The target is the Pyridoxamine 5'-phosphate oxidase N-terminal domain-containing protein from Chloroflexota bacterium, whose sequence may be one domain of the full protein.

Target sequence: MAANGILLLGTIRADGWPRISPCETYVVDGELLLGMMWQSKKALDLLRDPRITIATVQVDREPKVGDLKLYGSVADVPEPDRRQAYSDVLNAAISWRPKEPYHLFSVDVERAGFISFGDDKKLLRWSVERGVEVLRHPDAAGEG

Starting binder design, 72 residues: MKKEKRDKYIKKIKAIGKAMVGDDIDEEDFEDIMKEGEKEVEKRGINSFEDAMDLLSEMLQKKIEELRKKSN

Every structure and every outcome described here is computed; none has been measured in the laboratory.

### Design 1: D54E + L60V

Both changes are on binder helix 3 of the starting design, which is the first lead. Together they are predicted to be strongly deleterious, so neither is kept. In the lead, D54 hydrogen-bonds to target W96 and forms a salt bridge with target K99, while L60 packs against target M37. The variant has no reliable predicted placement, so its contacts cannot be compared. E54 keeps the charge but is longer, and V60 is smaller, so either may fit poorly.

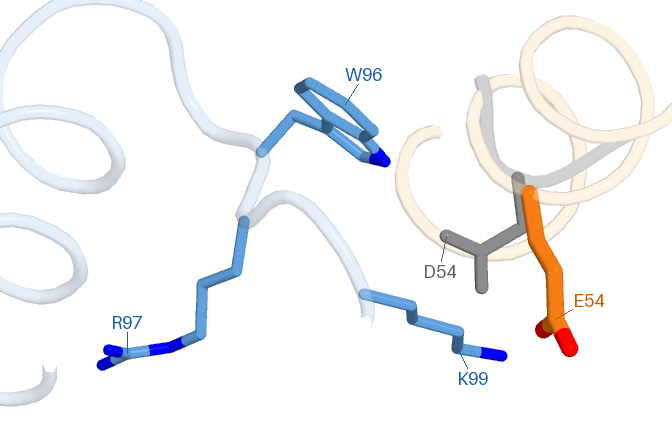
D54E, with the old side chain in gray, the new one in orange and target residues W96, R97 and K99 in blue, laid onto the earlier design's pose. These views use one predicted model apiece and draw its polar contacts as dashes; the text follows the consensus of the predictions, so the two can differ.

### Design 2: D24Q + L60M

Predicted binding is greatly reduced, and the starting design remains the current lead. D24, on helix 1, packs against target S40 and K41, and its side chain hydrogen-bonds to the backbone of K41. Glutamine is polar but uncharged, so it may suit the lysine less well. M60 stays hydrophobic. The model again fails to settle on a pose, and the two effects cannot be separated.

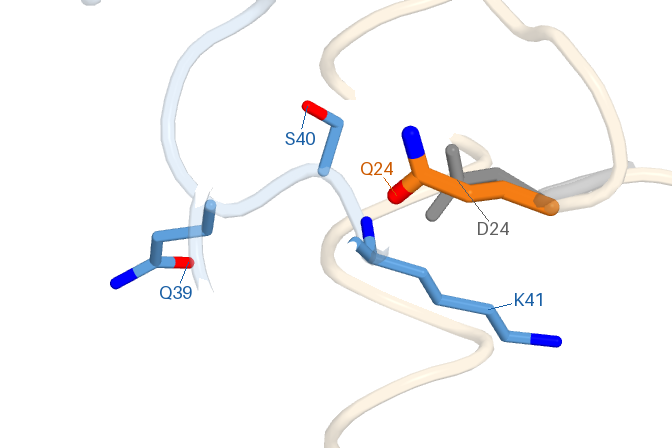
D24Q beside target residues Q39, S40 and K41, laid onto the earlier design's pose.

### Design 3: E50D + S57Y

The modelled interface improves, and both changes are carried forward. On helix 3, S57 packs only against target W96, whereas Y57 reaches M37, W96 and P98. A large aromatic side chain probably suits this hydrophobic patch better than a small serine. Residue 50 makes only marginal contact before and after, touching W96 as glutamate and S95 and W96 as aspartate. Its share of the gain is not isolated.

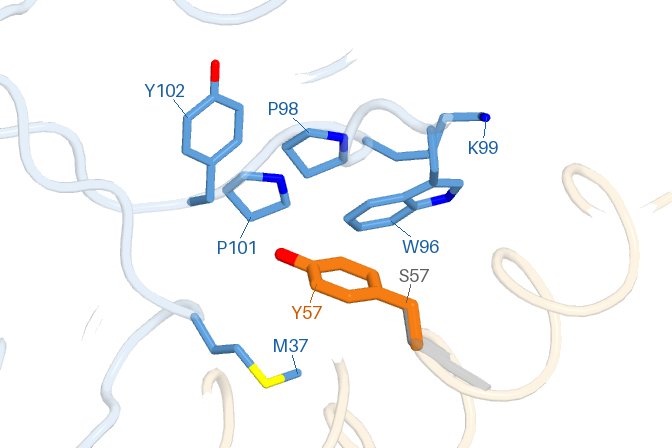
S57Y with target residues M37, W96, P98, K99, P101 and Y102.

### Design 4: L60F + Q61E

This pair is predicted to be strongly deleterious, and the current lead keeps L60 and Q61. These helix 3 neighbors work side by side: L60 packs against target M37, while Q61 packs against W38 and its side chain hydrogen-bonds to the W38 backbone. F60 is bulkier and E61 adds a negative charge; either may disturb the fit. With no dependable pose, the contacts cannot say which matters more.

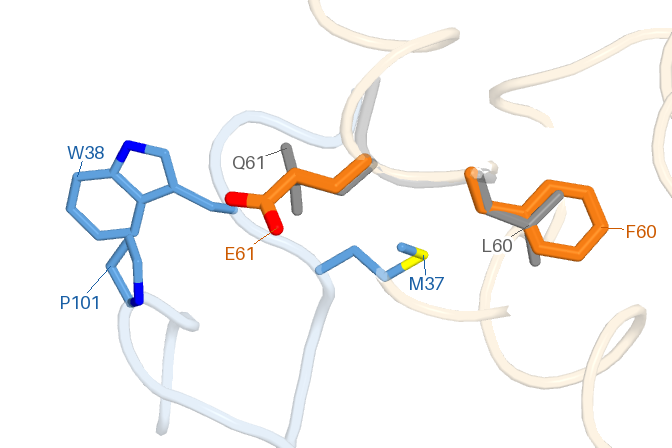
L60F and Q61E near target residues M37, W38 and P101, laid onto the earlier design's pose.

### Design 5: I16K + M20E + D24E

Predicted binding is reduced, though not drastically, and none of these helix 1 changes is kept. K16 still packs against target I94 and adds W96. E20 loses the packing of M20 on W96 but keeps M37, and gains a side-chain hydrogen bond to the M37 backbone. E24 retains D24's contacts with S40 and K41. Elsewhere, V21 gains packing on M37, but D23 loses its salt bridge and packing with target R19 and its backbone hydrogen bond to K41. Losing that charge pairing may contribute to the decline.

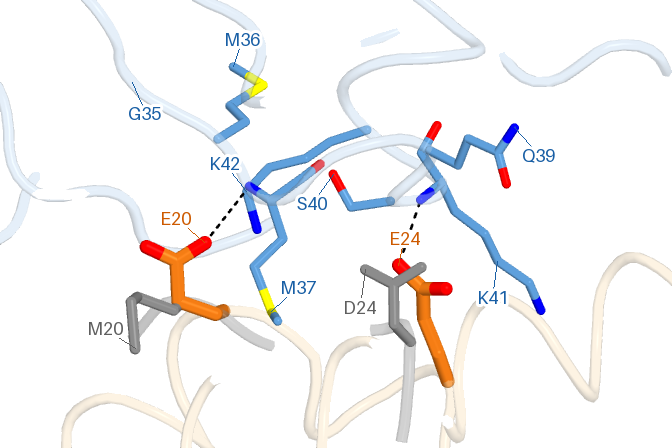
M20E and D24E with target residues G35, M36, M37, Q39, S40, K41 and K42.

### Design 6: K12L + D54L

The outcome is a large predicted loss, and the current lead is unchanged. K12, on helix 1, touches target I94 only lightly. D54 is more engaged, with its hydrogen bond to W96 and salt bridge to K99. Leucine cannot supply either polar interaction, a plausible reason for the loss. The variant's pose is too uncertain to confirm this or to assess L12 separately.

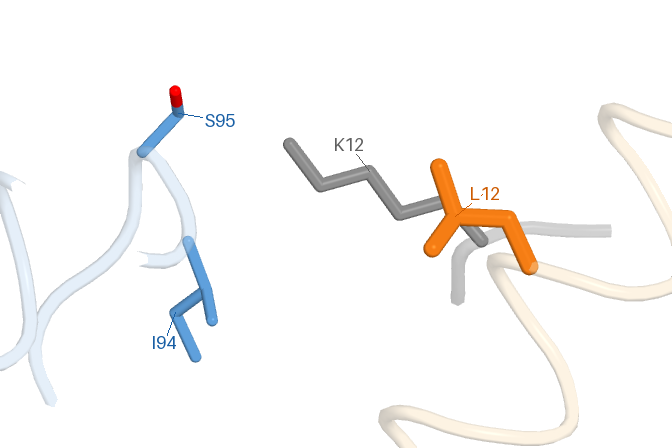
K12L beside target residues I94 and S95, laid onto the earlier design's pose.

### Design 7: A19V + E65D

This pair is predicted to be beneficial, and both changes join the current lead. On helix 1, A19 packs against target I6; V19 packs against I6, P22 and C23. The modest increase in hydrophobic size probably fills this site better. On helix 3, E65 has no steady target contact, and D65 only grazes W38 and Q39. D23 loses its packing on R19, a cost that does not prevent the overall gain.

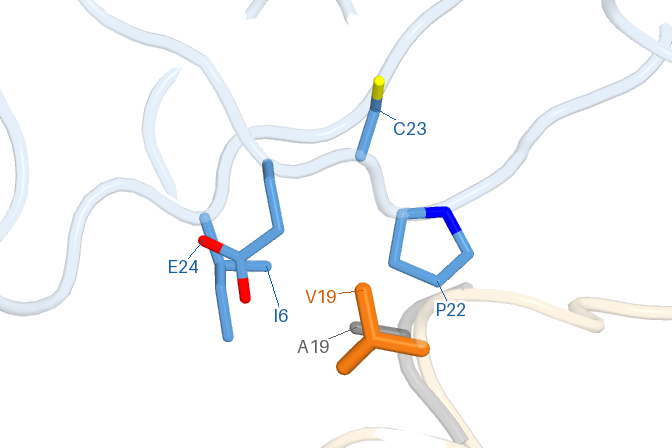
A19V with target residues I6, P22, C23 and E24.

### Design 8: I16V + Q61N

Predicted binding is reduced, so I16 and Q61 stay. V16 makes only slight contact with target I94, where I16 packs well. N61 likewise only skims M37 and W38, losing Q61's side-chain hydrogen bond to the W38 backbone. Both replacements are smaller than the originals, which may explain the weaker contacts, but their separate contributions are unknown.

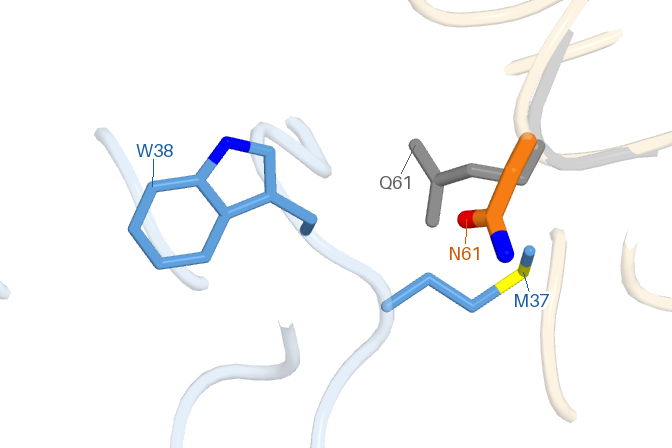
Q61N beside target residues M37 and W38.

### Design 9: D54K + Y57Q

The modelled interface deteriorates severely, and the current lead stands. K54 reverses the charge of D54 opposite target K99, so repulsion is a likely problem. Q57 also gives up the aromatic ring that packs against M37, W96 and P98. No trustworthy pose emerges, leaving the balance between the two changes unresolved.

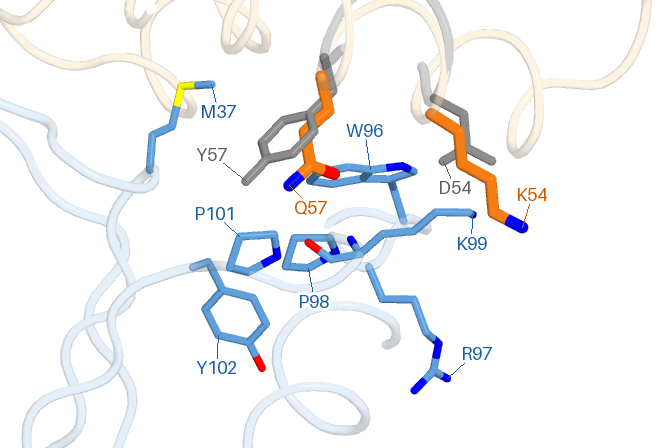
D54K and Y57Q near target residues M37, W96, R97, P98, K99, P101 and Y102, laid onto the earlier design's pose.

### Design 10: V19L + Q61E

Predicted binding drops sharply, and neither change is kept. V19 packs against target I6, P22 and C23, while Q61 packs against M37 and W38 and hydrogen-bonds to the W38 backbone. L19 is still hydrophobic but larger, and E61 brings a negative charge. One or both may be poorly accommodated; without a confident pose, the contacts do not decide.

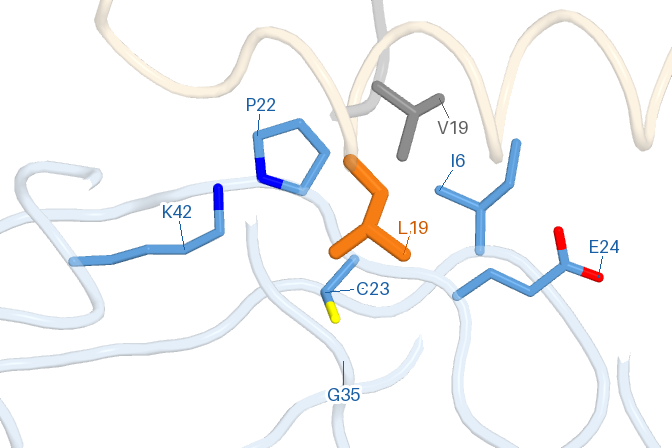
V19L with target residues I6, P22, C23, E24, G35 and K42.

### Design 11: F49H + D54Y

These two helix 3 changes are predicted to be strongly deleterious, and the current lead is retained. F49 packs against target S95, and H49 is a more polar ring. Y54 removes the negative charge that D54 places near K99, which may be costly. The predicted placement is unreliable, so neither change can be singled out.

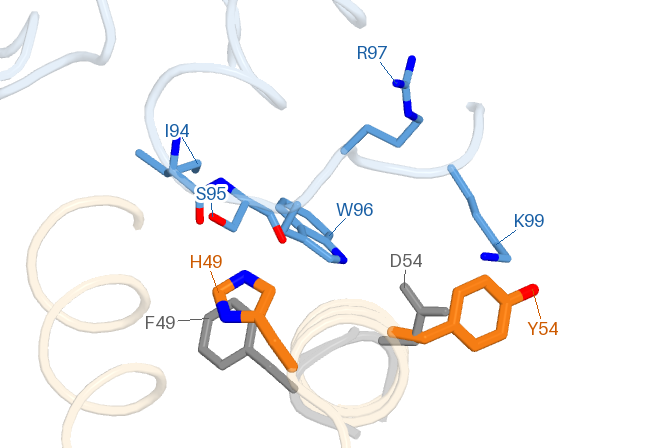
F49H and D54Y near target residues I94, S95, W96, R97 and K99, laid onto the earlier design's pose.

### Design 12: D50W + Y57M

A large fall in predicted binding leaves the current lead in place. D50 only brushes target S95 and W96, so W50 puts a very bulky side chain where contact was slight. M57 remains hydrophobic but lacks the aromatic ring of Y57, which may weaken packing around M37, W96 and P98. The pose is not resolved well enough to test either idea.

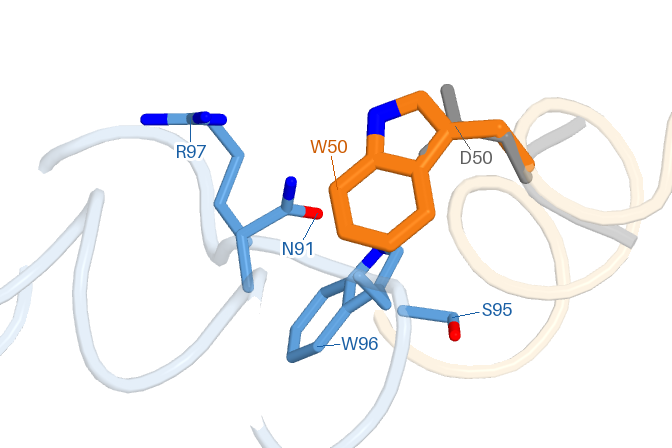
D50W with target residues N91, S95, W96 and R97, laid onto the earlier design's pose.

### Design 13: G22I + G37V + D50K

Predicted binding is improved, and all three changes are carried forward. On helix 1, G22 has no steady target contact, while I22 packs against target P22, a plausible hydrophobic gain. V37, on helix 2, has no steady contact, just like G37. K50 still only touches W96. Elsewhere, D23 trades its salt bridge with R19 for packing there and a hydrogen bond to S21, and F49 now also packs on W96. The credit cannot be divided among the three.

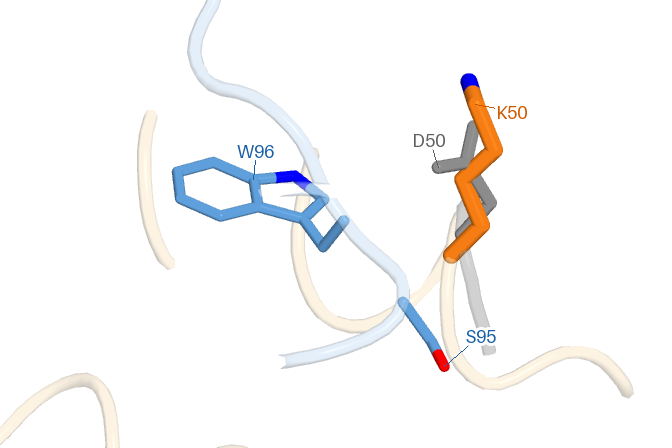
D50K beside target residues S95 and W96.

### Design 14: D54S + Y57L

This design is predicted to be far weaker, and D54 and Y57 remain. S54 preserves the hydrogen bond to target W96, but L57 packs only on W96, losing M37 and P98. The smaller, non-aromatic side chain probably covers the patch less fully. M20 and F49 also lose packing on W96, and D23 loses its hydrogen bond to S21.

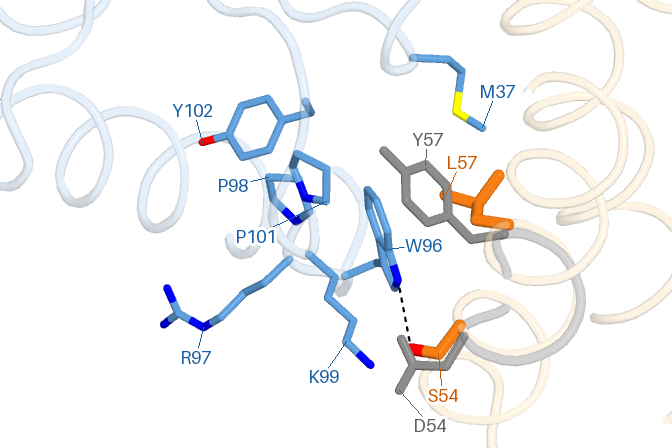
D54S and Y57L with target residues M37, W96, R97, P98, K99, P101 and Y102.

### Design 15: V19D + I64V

Predicted binding is essentially unchanged, and the current lead keeps V19 and I64. D19 loses packing on target I6 but keeps P22, and its backbone hydrogen-bonds to K42. V64 loses M37 but still packs against Q39. V21 gains packing on M37 and D23 on K41, while M20 loses M37, F49 loses W96 and Q61 loses W38. These gains and losses may roughly offset one another.

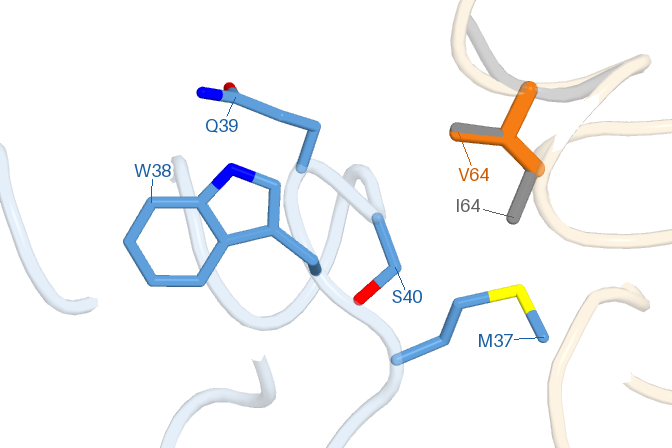
I64V with target residues M37, W38, Q39 and S40.

### Design 16: D24S + L60F

The predicted effect is strongly deleterious, and neither change is kept. S24 still packs on target S40 and hydrogen-bonds to the K41 backbone, but loses packing on K41; its missing negative charge may matter beside that lysine. F60 still packs on M37. R68 gains packing on L44, while V19 loses I6, D23 loses its hydrogen bond to S21 and F49 loses W96.

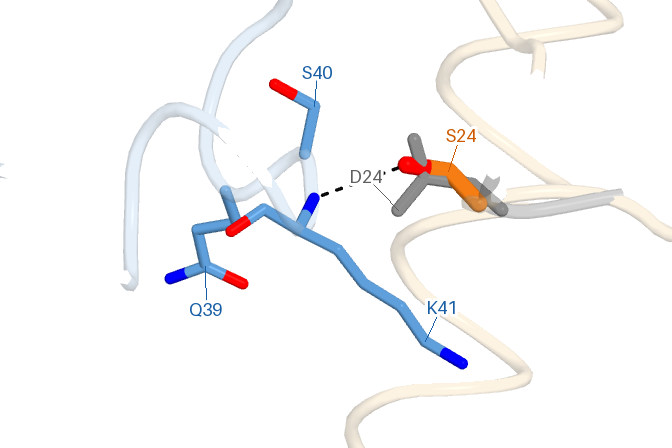
D24S beside target residues Q39, S40 and K41.

### Design 17: I22G + K50E + Y57S

Predicted binding is greatly reduced, and the current lead holds. G22 and S57 restore the starting residues at those positions, as does E50. This removes the side chain that packs on target P22 and the aromatic ring that packs on M37, W96 and P98, so lost hydrophobic contact is a likely factor. The pose is not confident, and the three effects remain entangled.

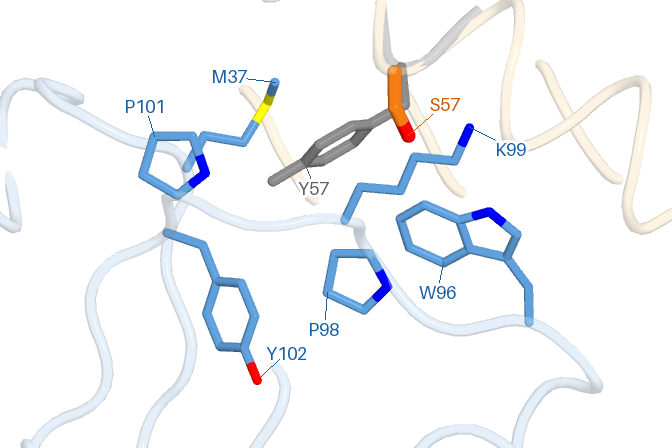
Y57S near target residues M37, W96, P98, K99, P101 and Y102, laid onto the earlier design's pose.

### Design 18: L60N + I64R

The modelled interface deteriorates badly, so L60 and I64 stay. N60 makes only faint contact with target M37, as might be expected when a polar side chain replaces a hydrophobic one. R64 still packs on M37 and gains a side-chain hydrogen bond to the Q39 backbone, yet this does not rescue the design. V21 gains M37, but D23 loses its hydrogen bond to S21, F49 loses W96 and Q61 loses W38.

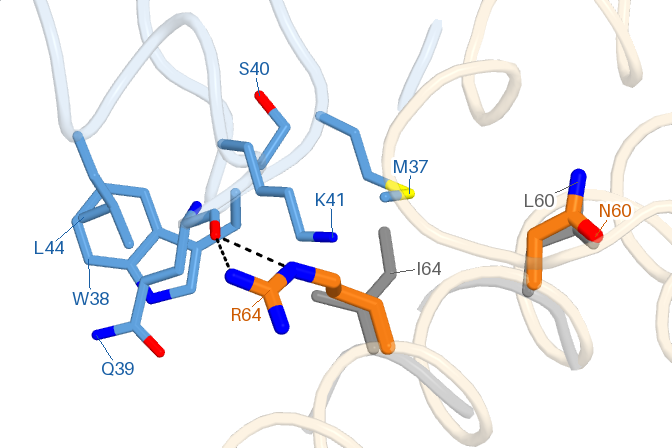
L60N and I64R with target residues M37, W38, Q39, S40, K41 and L44.

### Design 19: D24L + Y57L

Together these changes are predicted to be strongly deleterious, and neither is adopted. L24 cannot replace the charge or side-chain hydrogen bond that D24 offers at target K41, and L57 lacks the aromatic ring of Y57. Both losses could contribute, but no well-defined pose is available to weigh them.

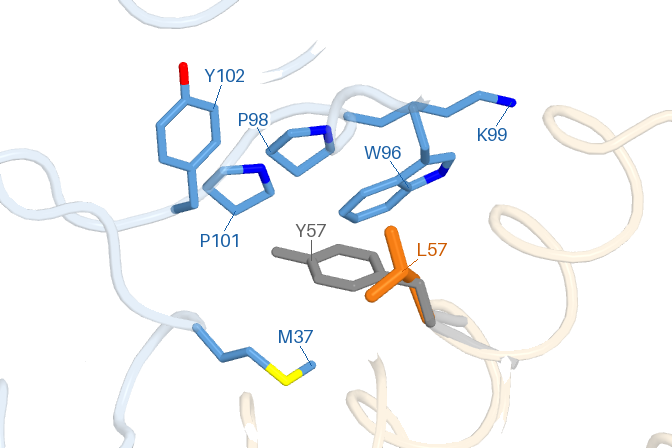
Y57L near target residues M37, W96, P98, K99, P101 and Y102, laid onto the earlier design's pose.

### The final design and its lessons

The overall best is the lead from design 13. It carries A19V, G22I, G37V, E50K, S57Y and E65D, and its predicted binding is far better than that of the starting design.

Final sequence: MKKEKRDKYIKKIKAIGKVMVIDDIDEEDFEDIMKEVEKEVEKRGINSFKDAMDLLYEMLQKKIDELRKKSN

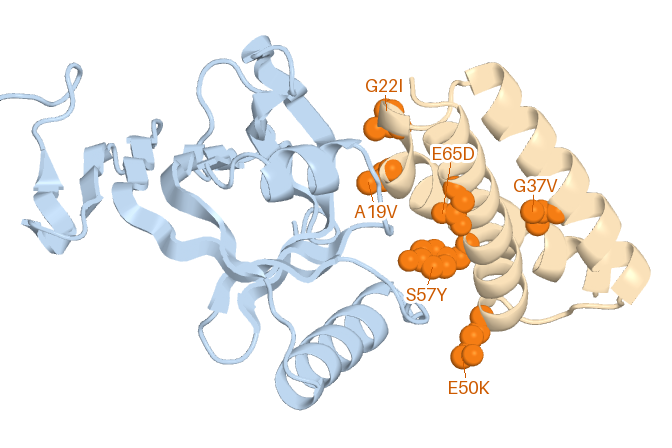
The whole final complex, with the target in pale blue, the binder in pale orange and side chains that differ from the start as orange spheres.

The predictions favor a binder that lays two helices against this target. On helix 3, position 57 appears to want a large aromatic side chain: tyrosine packs on M37, W96 and P98, and designs replacing it with Q, M, L or S all fall sharply. Position 60 seems to need leucine against M37, since V, M, F and N all appear in much weaker designs. Q61 is best left alone; both designs with glutamate are far weaker, and the one with asparagine is weaker. I64 tolerates valine, but arginine accompanies a large loss.

Aspartate is favored at 54, near W96 and K99, and at 24, beside S40 and K41. Every design that alters either is weaker, even when glutamate keeps the charge. On helix 1, hydrophobic side chains suit 16, 19 and 22, facing I94, I6 and P22. Position 19 is not strict, however, as the design with aspartate there is predicted to be about neutral. Position 50 touches the target only lightly and accepts aspartate or lysine in improved designs.

What to avoid, then, is losing the ring at 57, changing the acids at 24 and 54, or adding charge at 61. Because every design combines changes, these are leanings of the model rather than isolated effects.